Biochemist: Which surface of the target does the binder cover?

Structural biologist: The target is a nucleotidyltransferase from candidate phyla bacteria, and the binder, an antibody Fv, covers a loop and neighbouring helices rich in charged side chains. Every structure and binding effect discussed here is computed, and none is measured.

Biochemist: The target sequence is: MNNALESITDDFNKALNRLSEALELAPTRIHKDATIQRFEFCFELSWKTIKLFLNNQGIECKSPRDCFRRAADYGLIDNPARWFDFLDARNLIAHTYNIKTADKIYKKAAIFRKNAQKLLNELKEQ

The starting antibody is: VH: QVQLQQSGPGLVKPSGTLSLTCAVSGASISRGHRWSWVRQSPGRGLEWIGGIRPNRKPYYSPSLKSRVTMSVDQPKNQFSLHLTSVTAADTAVYYCARLSESNAYWGQGTLVTVSS VL: DIQLTQSPSSLSVSVGDRVTITCRASQAIEDDLAWYQQKPGKAPKLLLYAAHRRQSGVPSRFSGSGSGTDFTLTISSLQPEDFATYYCQHSDTPRFFGGGTKVEIK

Predicted complex (target, then binder):
Amino acid sequence: MNNALESITDDFNKALNRLSEALELAPTRIHKDATIQRFEFCFELSWKTIKLFLNNQGIECKSPRDCFRRAADYGLIDNPARWFDFLDARNLIAHTYNIKTADKIYKKAAIFRKNAQKLLNELKEQ
Amino acid sequence: QVQLQQSGPGLVKPSGTLSLTCAVSGASISRGHRWSWVRQSPGRGLEWIGGIRPNRKPYYSPSLKSRVTMSVDQPKNQFSLHLTSVTAADTAVYYCARLSESNAYWGQGTLVTVSS
Amino acid sequence: DIQLTQSPSSLSVSVGDRVTITCRASQAIEDDLAWYQQKPGKAPKLLLYAAHRRQSGVPSRFSGSGSGTDFTLTISSLQPEDFATYYCQHSDTPRFFGGGTKVEIK
Repeated sequence: MNNALESITDDFNKALNRLSEALELAPTRIHKDATIQRFEFCFELSWKTIKLFLNNQGIECKSPRDCFRRAADYGLIDNPARWFDFLDARNLIAHTYNIKTADKIYKKAAIFRKNAQKLLNELKEQ
Repeated sequence: QVQLQQSGPGLVKPSGTLSLTCAVSGASISRGHRWSWVRQSPGRGLEWIGGIRPNRKPYYSPSLKSRVTMSVDQPKNQFSLHLTSVTAADTAVYYCARLSESNAYWGQGTLVTVSS
Repeated sequence: DIQLTQSPSSLSVSVGDRVTITCRASQAIEDDLAWYQQKPGKAPKLLLYAAHRRQSGVPSRFSGSGSGTDFTLTISSLQPEDFATYYCQHSDTPRFFGGGTKVEIK
């Protein structure tokens, strides 16, 4: 693992720890809002880490969706459709915030945490 | 497309070692994909035996881990199963497979009979 | 370890019937649940993954639901080619299977 990949992987790890802390709190409105913010940041680091990893393997990807497809073809992730769901949840944050969409994103963040931990573990073993 | 071709003997003596090999074509075994062995007997249905990836410690089903060994031969693009101290209870159709959350690729299956 | 309990173990049904098969996990597995179909002499075929997602080429009459510990496979109107044995599977390591449900003609 080179220095750049090591650095972004460490940032991803830290972001995932912060997301995990927020998910362990009682699901009050304030705690859900914090979780959603941490999910968004952690999600951005996850696909950018994938992008850098794949680039180091000679594989170019230019968007989150493309990077998830190529990561699945590589065997880095099991199911690109889950990651497309996470992308959809991230994109929903950009719409008008309301309780219904926030609760949907919060549920996706919990699922994302488990899948992001699997990805992080895979990246560390490279 | 990914194809898995099994080989190995279909008859094994009690207390012997069951050995099967799975040759992979249409994909490189050296990538991060997970390779599994699964068996099926009339009384127990499908049983996941374990999984392996290149250069990583395999995961074996707790019920079989004392008797099972899996390995990867990257140059030959193959992976293998060894099950020691077999009894009649190990008689089954054995499948190799590439299993992920969203895809499954299976070998053709090999009936292995444990008999004197 | 995770144990999957399928119910029923067999069904005797007619073409056109609505079929429901359940799978219960011994501990919460979120949506890490797959459904497989197997016909005699053939390897299992993945039908559904992530509890509800259909694999490519799987007819829309097959649907899945559930999360956590309780999962259901539904065939909305059984077709002649749907007589088979169905297995649930924990789709993450350890990838254990349920005991199977044989769907056979009445």

How do we refer to residues?

Structural biologist: Numbering runs sequentially along each chain, without an antibody scheme. Antibody residues are marked heavy or light, and the rest belong to the target. Each mutant is compared with the parent sequence, the best design so far.

Biochemist: Heavy Ser100, in CDR-H3, rests against the target's Asp78. Does heavy Ser100Asn improve the predicted affinity?

Structural biologist: No, predicted affinity is steady, so the parent sequence stays. Asparagine only grazes Asp78, and light Arg53 loses its contact with Ala81. The longer polar side chain seems to offer nothing extra.

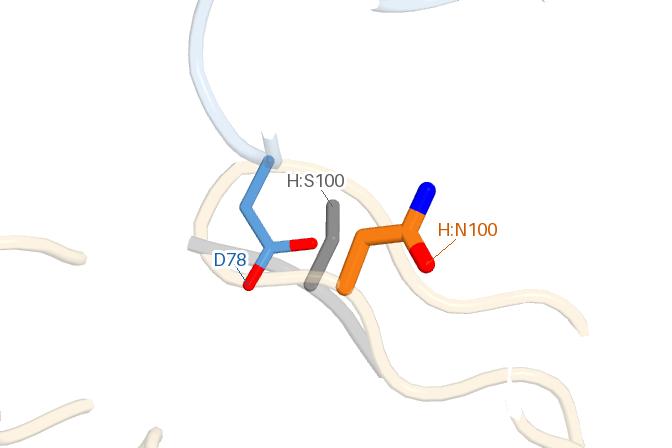
Heavy Ser100Asn beside Asp78, with the old side chain gray, the new one orange and target residues blue. Here and below, any dashes link polar atoms that lie close in one sampled model; a bond that most other predictions lack is treated as absent in the text.

Biochemist: Heavy Arg31, in CDR-H1, lies against Tyr74. Is heavy Arg31Gly an upgrade in predicted binding?

Structural biologist: No, it's a sideways move, and we keep arginine. Glycine hardly reaches Tyr74, and two light-chain contacts also go, light Asp32 with Arg82 and light Arg53 with Ala81. Apparently none of these contributes much.

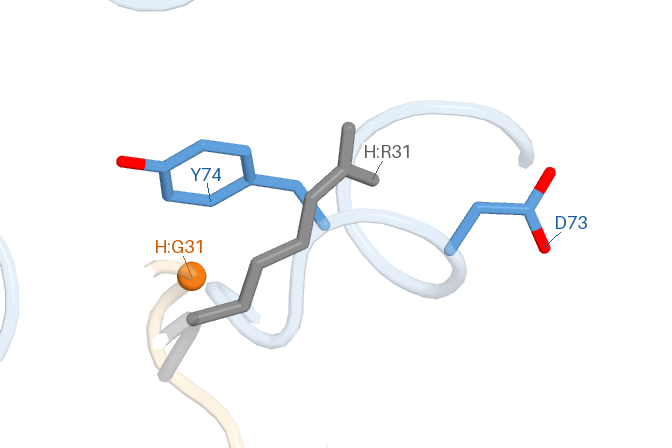
Heavy Arg31Gly with the target's Asp73 and Tyr74.

Biochemist: Light Arg53, in CDR-L2, touches Ala81 and forms a salt bridge with Asp85. Does light Arg53Ser weaken or strengthen the modelled grip?

Structural biologist: Neither, the modelled grip is essentially unchanged, and so is the parent sequence. Serine makes no lasting target contact. The bridge may be worth little, as often happens when water competes for both charges.

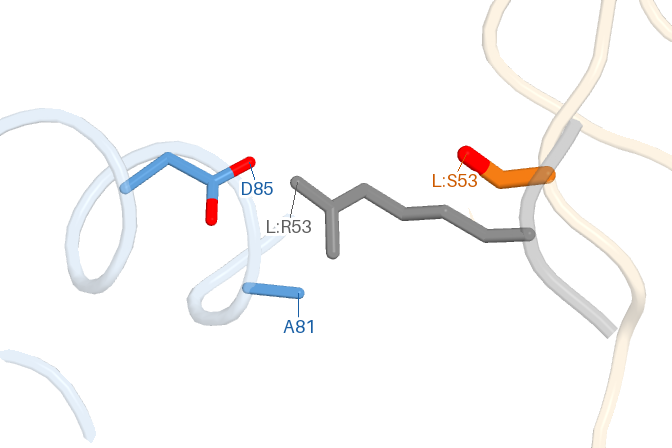
Light Arg53Ser with the target's Ala81 and Asp85.

Biochemist: Is predicted binding preserved if that same arginine, beside Ala81 and Asp85, undergoes light Arg53His?

Structural biologist: No, it's predicted to be reduced, and the complex has no reliable arrangement. Since serine is tolerated, the missing bridge is an unlikely cause. The rigid ring may fit badly, though no contacts confirm that.

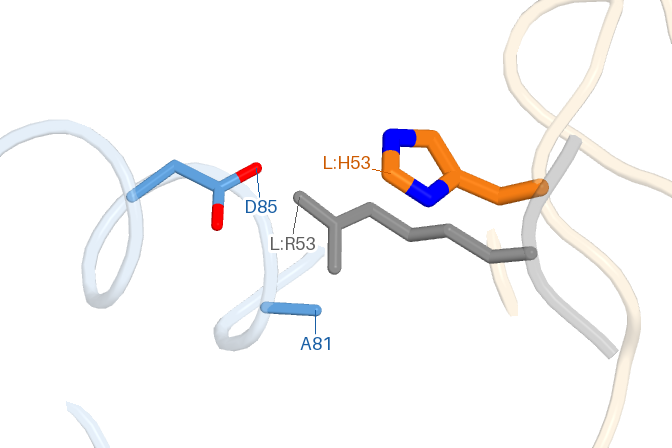
Light Arg53His with the target's Ala81 and Asp85.

Biochemist: Light Tyr49, a framework residue, leans on Asn79. Does light Tyr49Leu raise the computed affinity?

Structural biologist: No, computed affinity drops sharply, so tyrosine stays. The antibody's placement becomes uncertain, leaving no contacts to read. One possibility is that a branched, purely hydrophobic side chain makes a poor neighbour for the polar amide of Asn79.

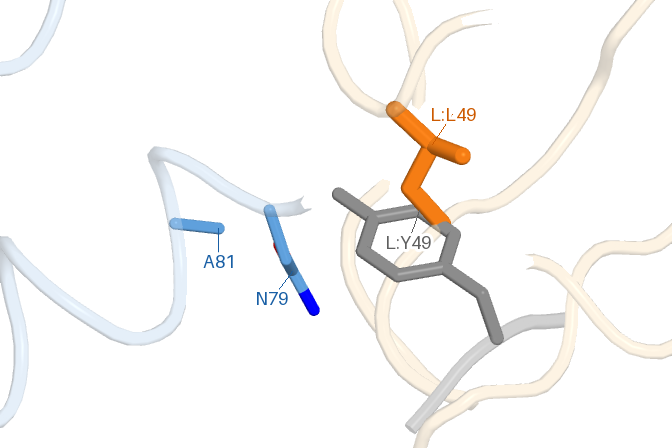
Light Tyr49Leu with the target's Asn79 and Ala81.

Biochemist: Heavy Arg53, in CDR-H2, forms salt bridges with Glu122 and Glu125. Light Asp32, in CDR-L1, does so with Arg82, Lys114 and Lys118. Is heavy Arg53Lys with light Asp32Glu a predicted upgrade?

Structural biologist: Yes, it's a large predicted upgrade, and this mutant becomes the parent sequence. Heavy Lys53 pairs with Glu122 alone, and light Glu32 with Lys114 and Lys118. Heavy Glu101 gains a backbone hydrogen bond to Asp78, while light Glu30 stops packing against Lys114 but retains its bridge. Both charges are conserved, so better geometry may be responsible, but neither mutation can be credited separately.

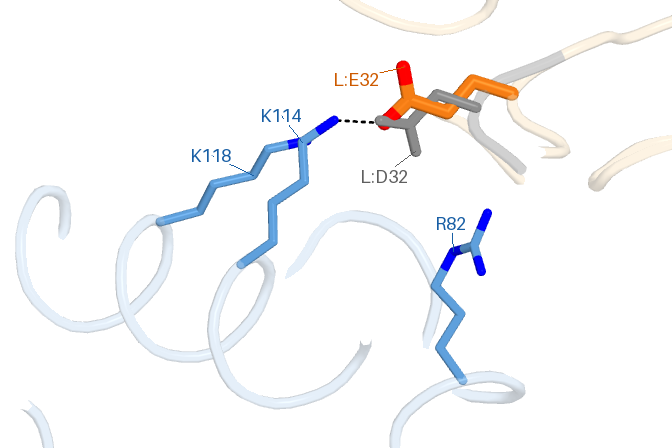
Light Asp32Glu with the target's Arg82, Lys114 and Lys118.

Biochemist: Heavy Arg56 lies along Glu125, with a salt bridge and a hydrogen bond to its backbone. Heavy Glu101 contacts and bonds with Asp78, Asn79 and Arg82, the last through a salt bridge. Do heavy Arg56Tyr and heavy Glu101Asp together loosen or tighten the predicted grip?

Structural biologist: They loosen it greatly in the prediction, and neither is kept. No trustworthy binding position emerges. Tyrosine removes a charge suited to Glu125 and aspartate shortens a well-connected side chain, so either could be responsible.

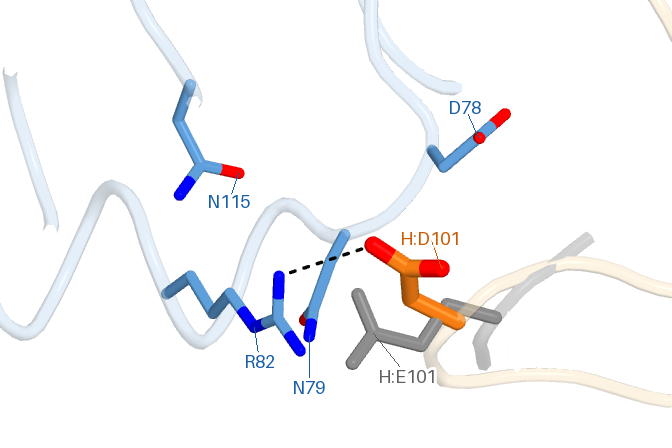
Heavy Glu101Asp with the target's Asp78, Asn79, Arg82 and Asn115.

Biochemist: Heavy Gly32 shares a backbone-to-backbone hydrogen bond with Tyr74. Is computed binding preserved in the heavy Gly32Ala mutant?

Structural biologist: Preserved and improved, by the prediction, so alanine joins the parent sequence. The hydrogen bond survives, and the residue now nestles against Tyr74, Gly75 and Glu122. The added methyl probably fills a small gap, and may also steady the loop.

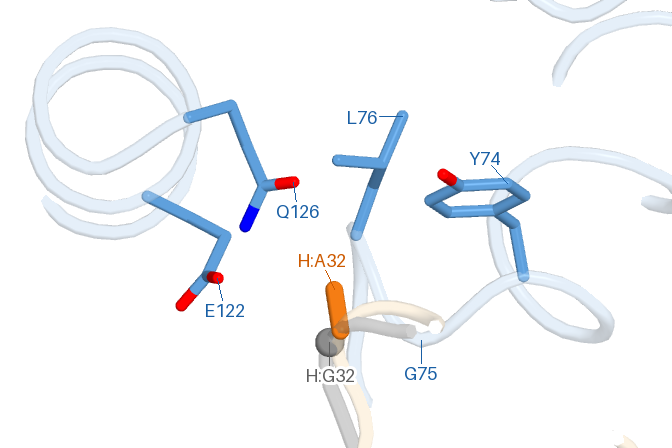
Heavy Gly32Ala with nearby target residues, including Tyr74, Gly75 and Glu122.

Biochemist: Light Ser91, in CDR-L3, just brushes Asp78. Does light Ser91His improve the expected affinity?

Structural biologist: No, expected affinity drops, and serine stays. Histidine finds no stable contact with the target. Its bulk might disturb the neighbouring loops, but the contacts don't explain the loss.

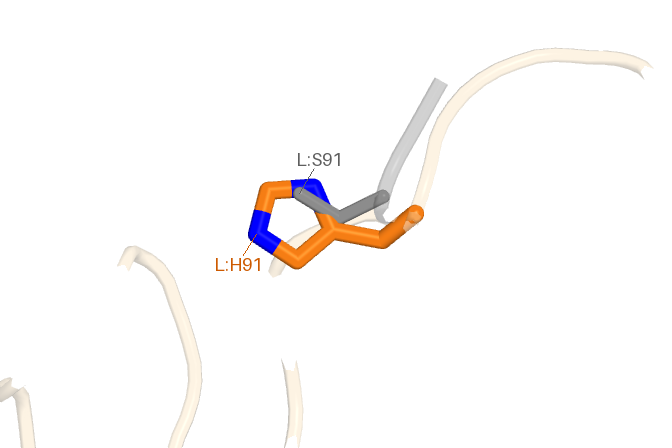
Light Ser91His, with no target residue close enough to be drawn.

Biochemist: Heavy His33 hydrogen-bonds to the backbone of Asp73 and sits against Tyr74 and Gly75. Light Asp92 forms a salt bridge with Lys118. Is heavy His33Asn with light Asp92Gln an upgrade in modelled binding?

Structural biologist: No, it's a steep predicted downgrade, and both are dropped. Asparagine merely skims the stretch from Ala72 to Gly75, and glutamine skims Asp78 and Lys118. Losing the ring's fit and the charge pair could each hurt, and their shares can't be separated.

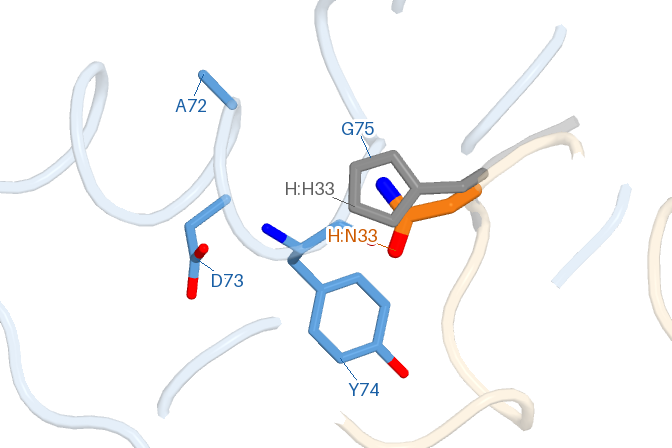
Heavy His33Asn with the target's Ala72, Asp73, Tyr74 and Gly75.

Biochemist: Back to light Tyr49, which rests on Asn79. Does light Tyr49Asp weaken or strengthen the computed grip?

Structural biologist: It strengthens the computed grip and enters the parent sequence. Aspartate hydrogen-bonds to Asn79 where tyrosine only packed. Given the leucine result, this site seems to favor a polar group, especially one placed to accept a bond from the amide.

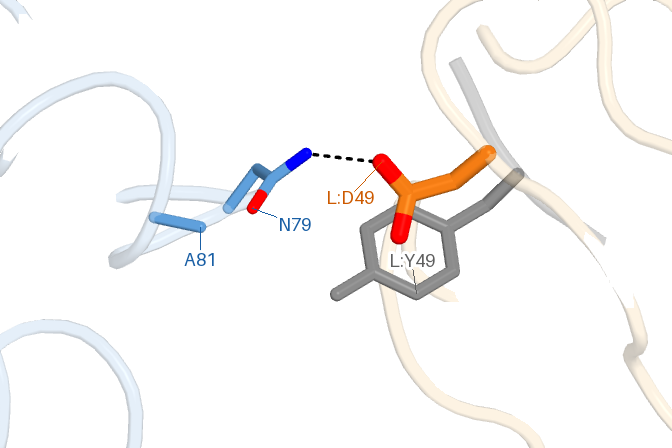
Light Tyr49Asp with the target's Asn79 and Ala81.

Biochemist: Heavy Lys53 has its salt bridge with Glu122. Is predicted binding preserved with heavy Lys53Glu?

Structural biologist: No, it's heavily reduced in the prediction, so lysine stays. The new carboxylate sits near Glu122, probably turning attraction into repulsion. Elsewhere, heavy Ser100 loses a hydrogen bond to the Asp78 backbone and light Asp92 comes near Asp78's like charge, though light Glu30 packs against Lys114 again.

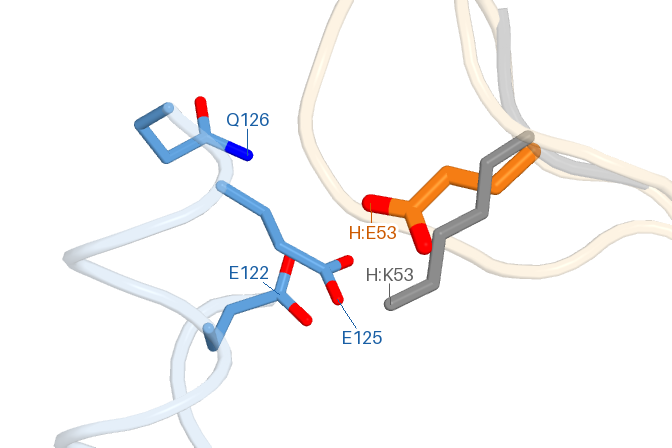
Heavy Lys53Glu with the target's Glu122, Glu125 and Gln126.

Biochemist: Heavy Arg31 still lies against Tyr74. Does heavy Arg31Gly improve predicted affinity in the current parent sequence?

Structural biologist: No, predicted affinity is steady again, and the mutation isn't adopted. Glycine makes only glancing contact with Tyr74. The same result in two backgrounds suggests that this side chain is dispensable.

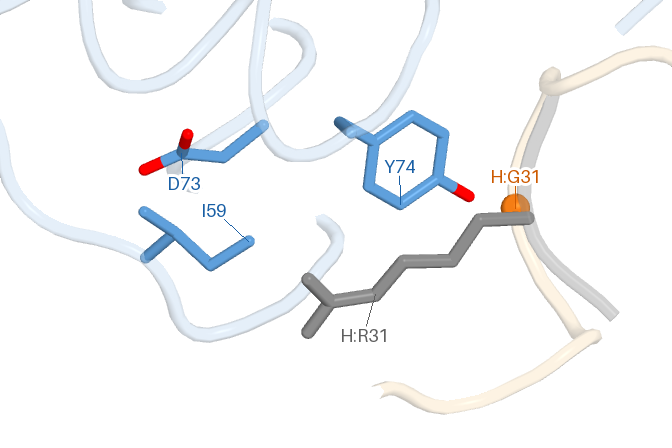
Heavy Arg31Gly with the target's Ile59, Asp73 and Tyr74.

Biochemist: Heavy His33 contacts Asp73, Tyr74 and Gly75, while heavy Glu101 engages Asp78, Asn79 and Arg82. Is heavy His33Ala with heavy Glu101Met an upgrade in computed binding?

Structural biologist: No, it's a major computed downgrade, and the parent sequence stands. The complex can't be modelled with confidence. Alanine lacks the ring and methionine cannot form a salt bridge with Arg82, so either or both may account for it.

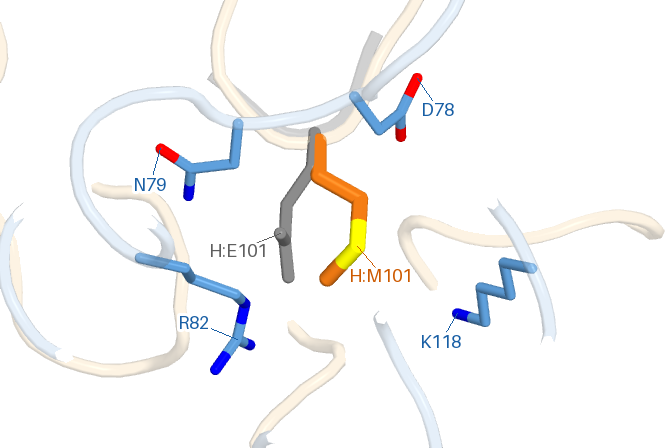
Heavy Glu101Met, laid onto the parent sequence's pose, with the target's Asp78, Asn79, Arg82 and Lys118.

Biochemist: Light Ser91 still has only marginal contact with Asp78. Does light Ser91Asp weaken or strengthen the expected grip?

Structural biologist: It weakens the expected grip and isn't kept. The aspartate brings a negative charge near Asp78, and heavy Ser100 loses both its packing and its hydrogen bond there. Repulsion is plausible, and since histidine also fares worse, the position may need something small and neutral.

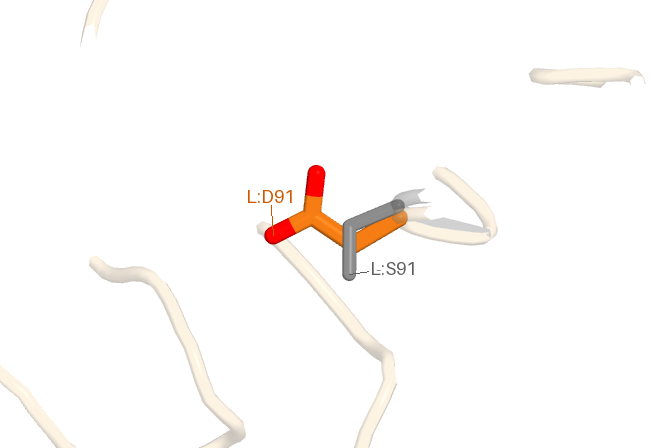
Light Ser91Asp, with no target residue near enough to be drawn.

Biochemist: Heavy Glu101 packs against Asp78, Asn79 and Arg82 and bonds with each. Is modelled binding preserved with heavy Glu101Asp alone?

Structural biologist: No, modelled binding is greatly reduced, so glutamate stays. Aspartate retains the Asn79 hydrogen bond and the Arg82 bridge, but loses the backbone bond to Asp78 and the packing on Arg82. Light Asp92 also ends up near Asp78's negative charge. Reach evidently matters even when charge is conserved, and this mutation could suffice to explain the loss seen alongside heavy Arg56Tyr.

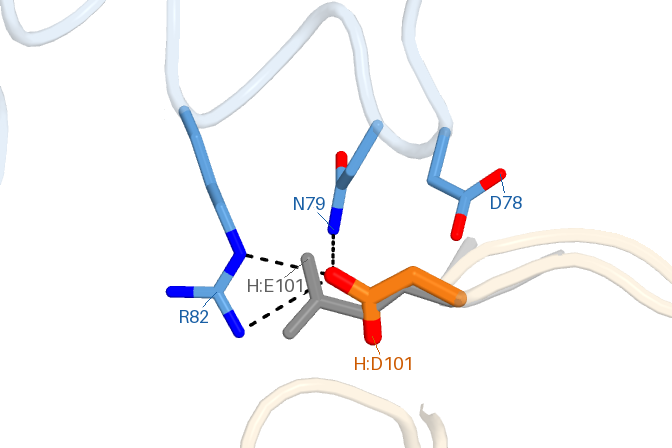
Heavy Glu101Asp with the target's Asp78, Asn79 and Arg82.

Biochemist: Heavy His33 bonds to the Asp73 backbone and lies on Tyr74 and Gly75, and light Ser91 grazes Asp78. Does heavy His33Asp with light Ser91Asp improve the predicted affinity?

Structural biologist: No, predicted affinity drops steeply, and neither is adopted. The antibody shifts, and neither aspartate keeps a steady target contact. Heavy Ala32 loses Tyr74 and Gly75, while heavy Arg56 picks up a bridge to Glu122 and light Asp31 meets Ile111. Light Ser91Asp alone costs less, suggesting that heavy His33Asp adds to the damage, perhaps by unseating CDR-H1.

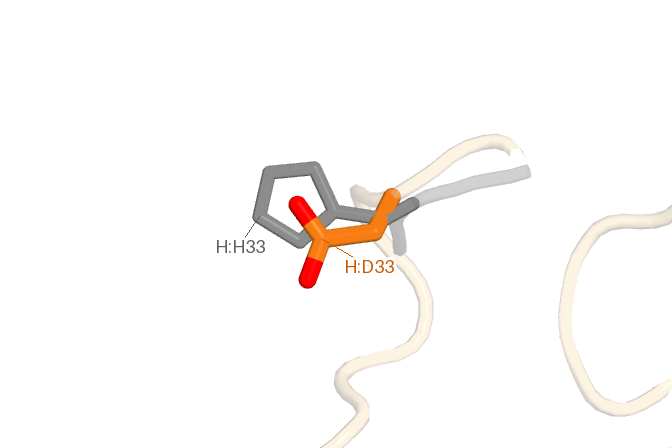
Heavy His33Asp, with the old binder laid onto the new pose and no target residue close enough to be drawn.

Biochemist: Which design comes out best overall?

Structural biologist: The one carrying heavy Gly32Ala, heavy Arg53Lys, light Asp32Glu and light Tyr49Asp. It is predicted to bind far better than the start, with a confidently modelled interface. Its sequence is: VH: QVQLQQSGPGLVKPSGTLSLTCAVSGASISRAHRWSWVRQSPGRGLEWIGGIKPNRKPYYSPSLKSRVTMSVDQPKNQFSLHLTSVTAADTAVYYCARLSESNAYWGQGTLVTVSS VL: DIQLTQSPSSLSVSVGDRVTITCRASQAIEDELAWYQQKPGKAPKLLLDAAHRRQSGVPSRFSGSGSGTDFTLTISSLQPEDFATYYCQHSDTPRFFGGGTKVEIK

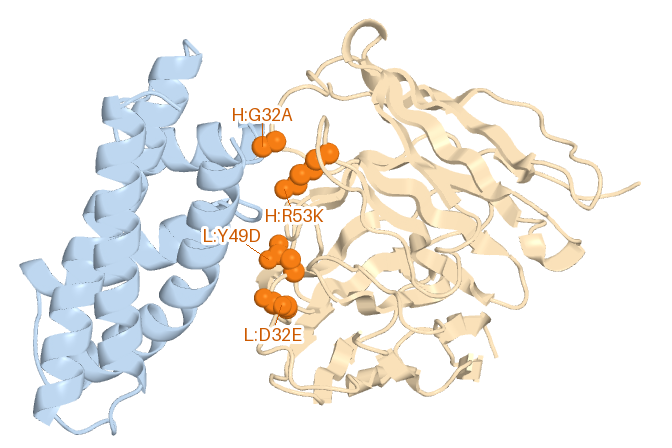
The whole final complex, with the target pale blue, the binder pale orange and side chains that differ from the start as orange spheres.

Biochemist: What does this target want from a binder?

Structural biologist: The predictions favor a close fit along the loop around Asp78, flanked by complementary charges. Heavy 101 needs glutamate's reach to engage Asp78, Asn79 and Arg82, and light 49 does best with aspartate bonding to Asn79. Beside Tyr74 and Gly75, they favor alanine at heavy 32 and keeping histidine at heavy 33, though the latter is only ever changed in double mutants.

Lysine at heavy 53, facing Glu122, and glutamate at light 32, facing Lys114 and Lys118, are favored as a pair. Heavy Arg56 and light Asp92 also meet opposite charges, but their individual worth is unresolved. The arginines at heavy 31 and light 53 appear expendable.

The predictions argue against an acid at heavy 53, a shorter acid at heavy 101, leucine at light 49, histidine at light 53, and bulk or negative charge at light 91.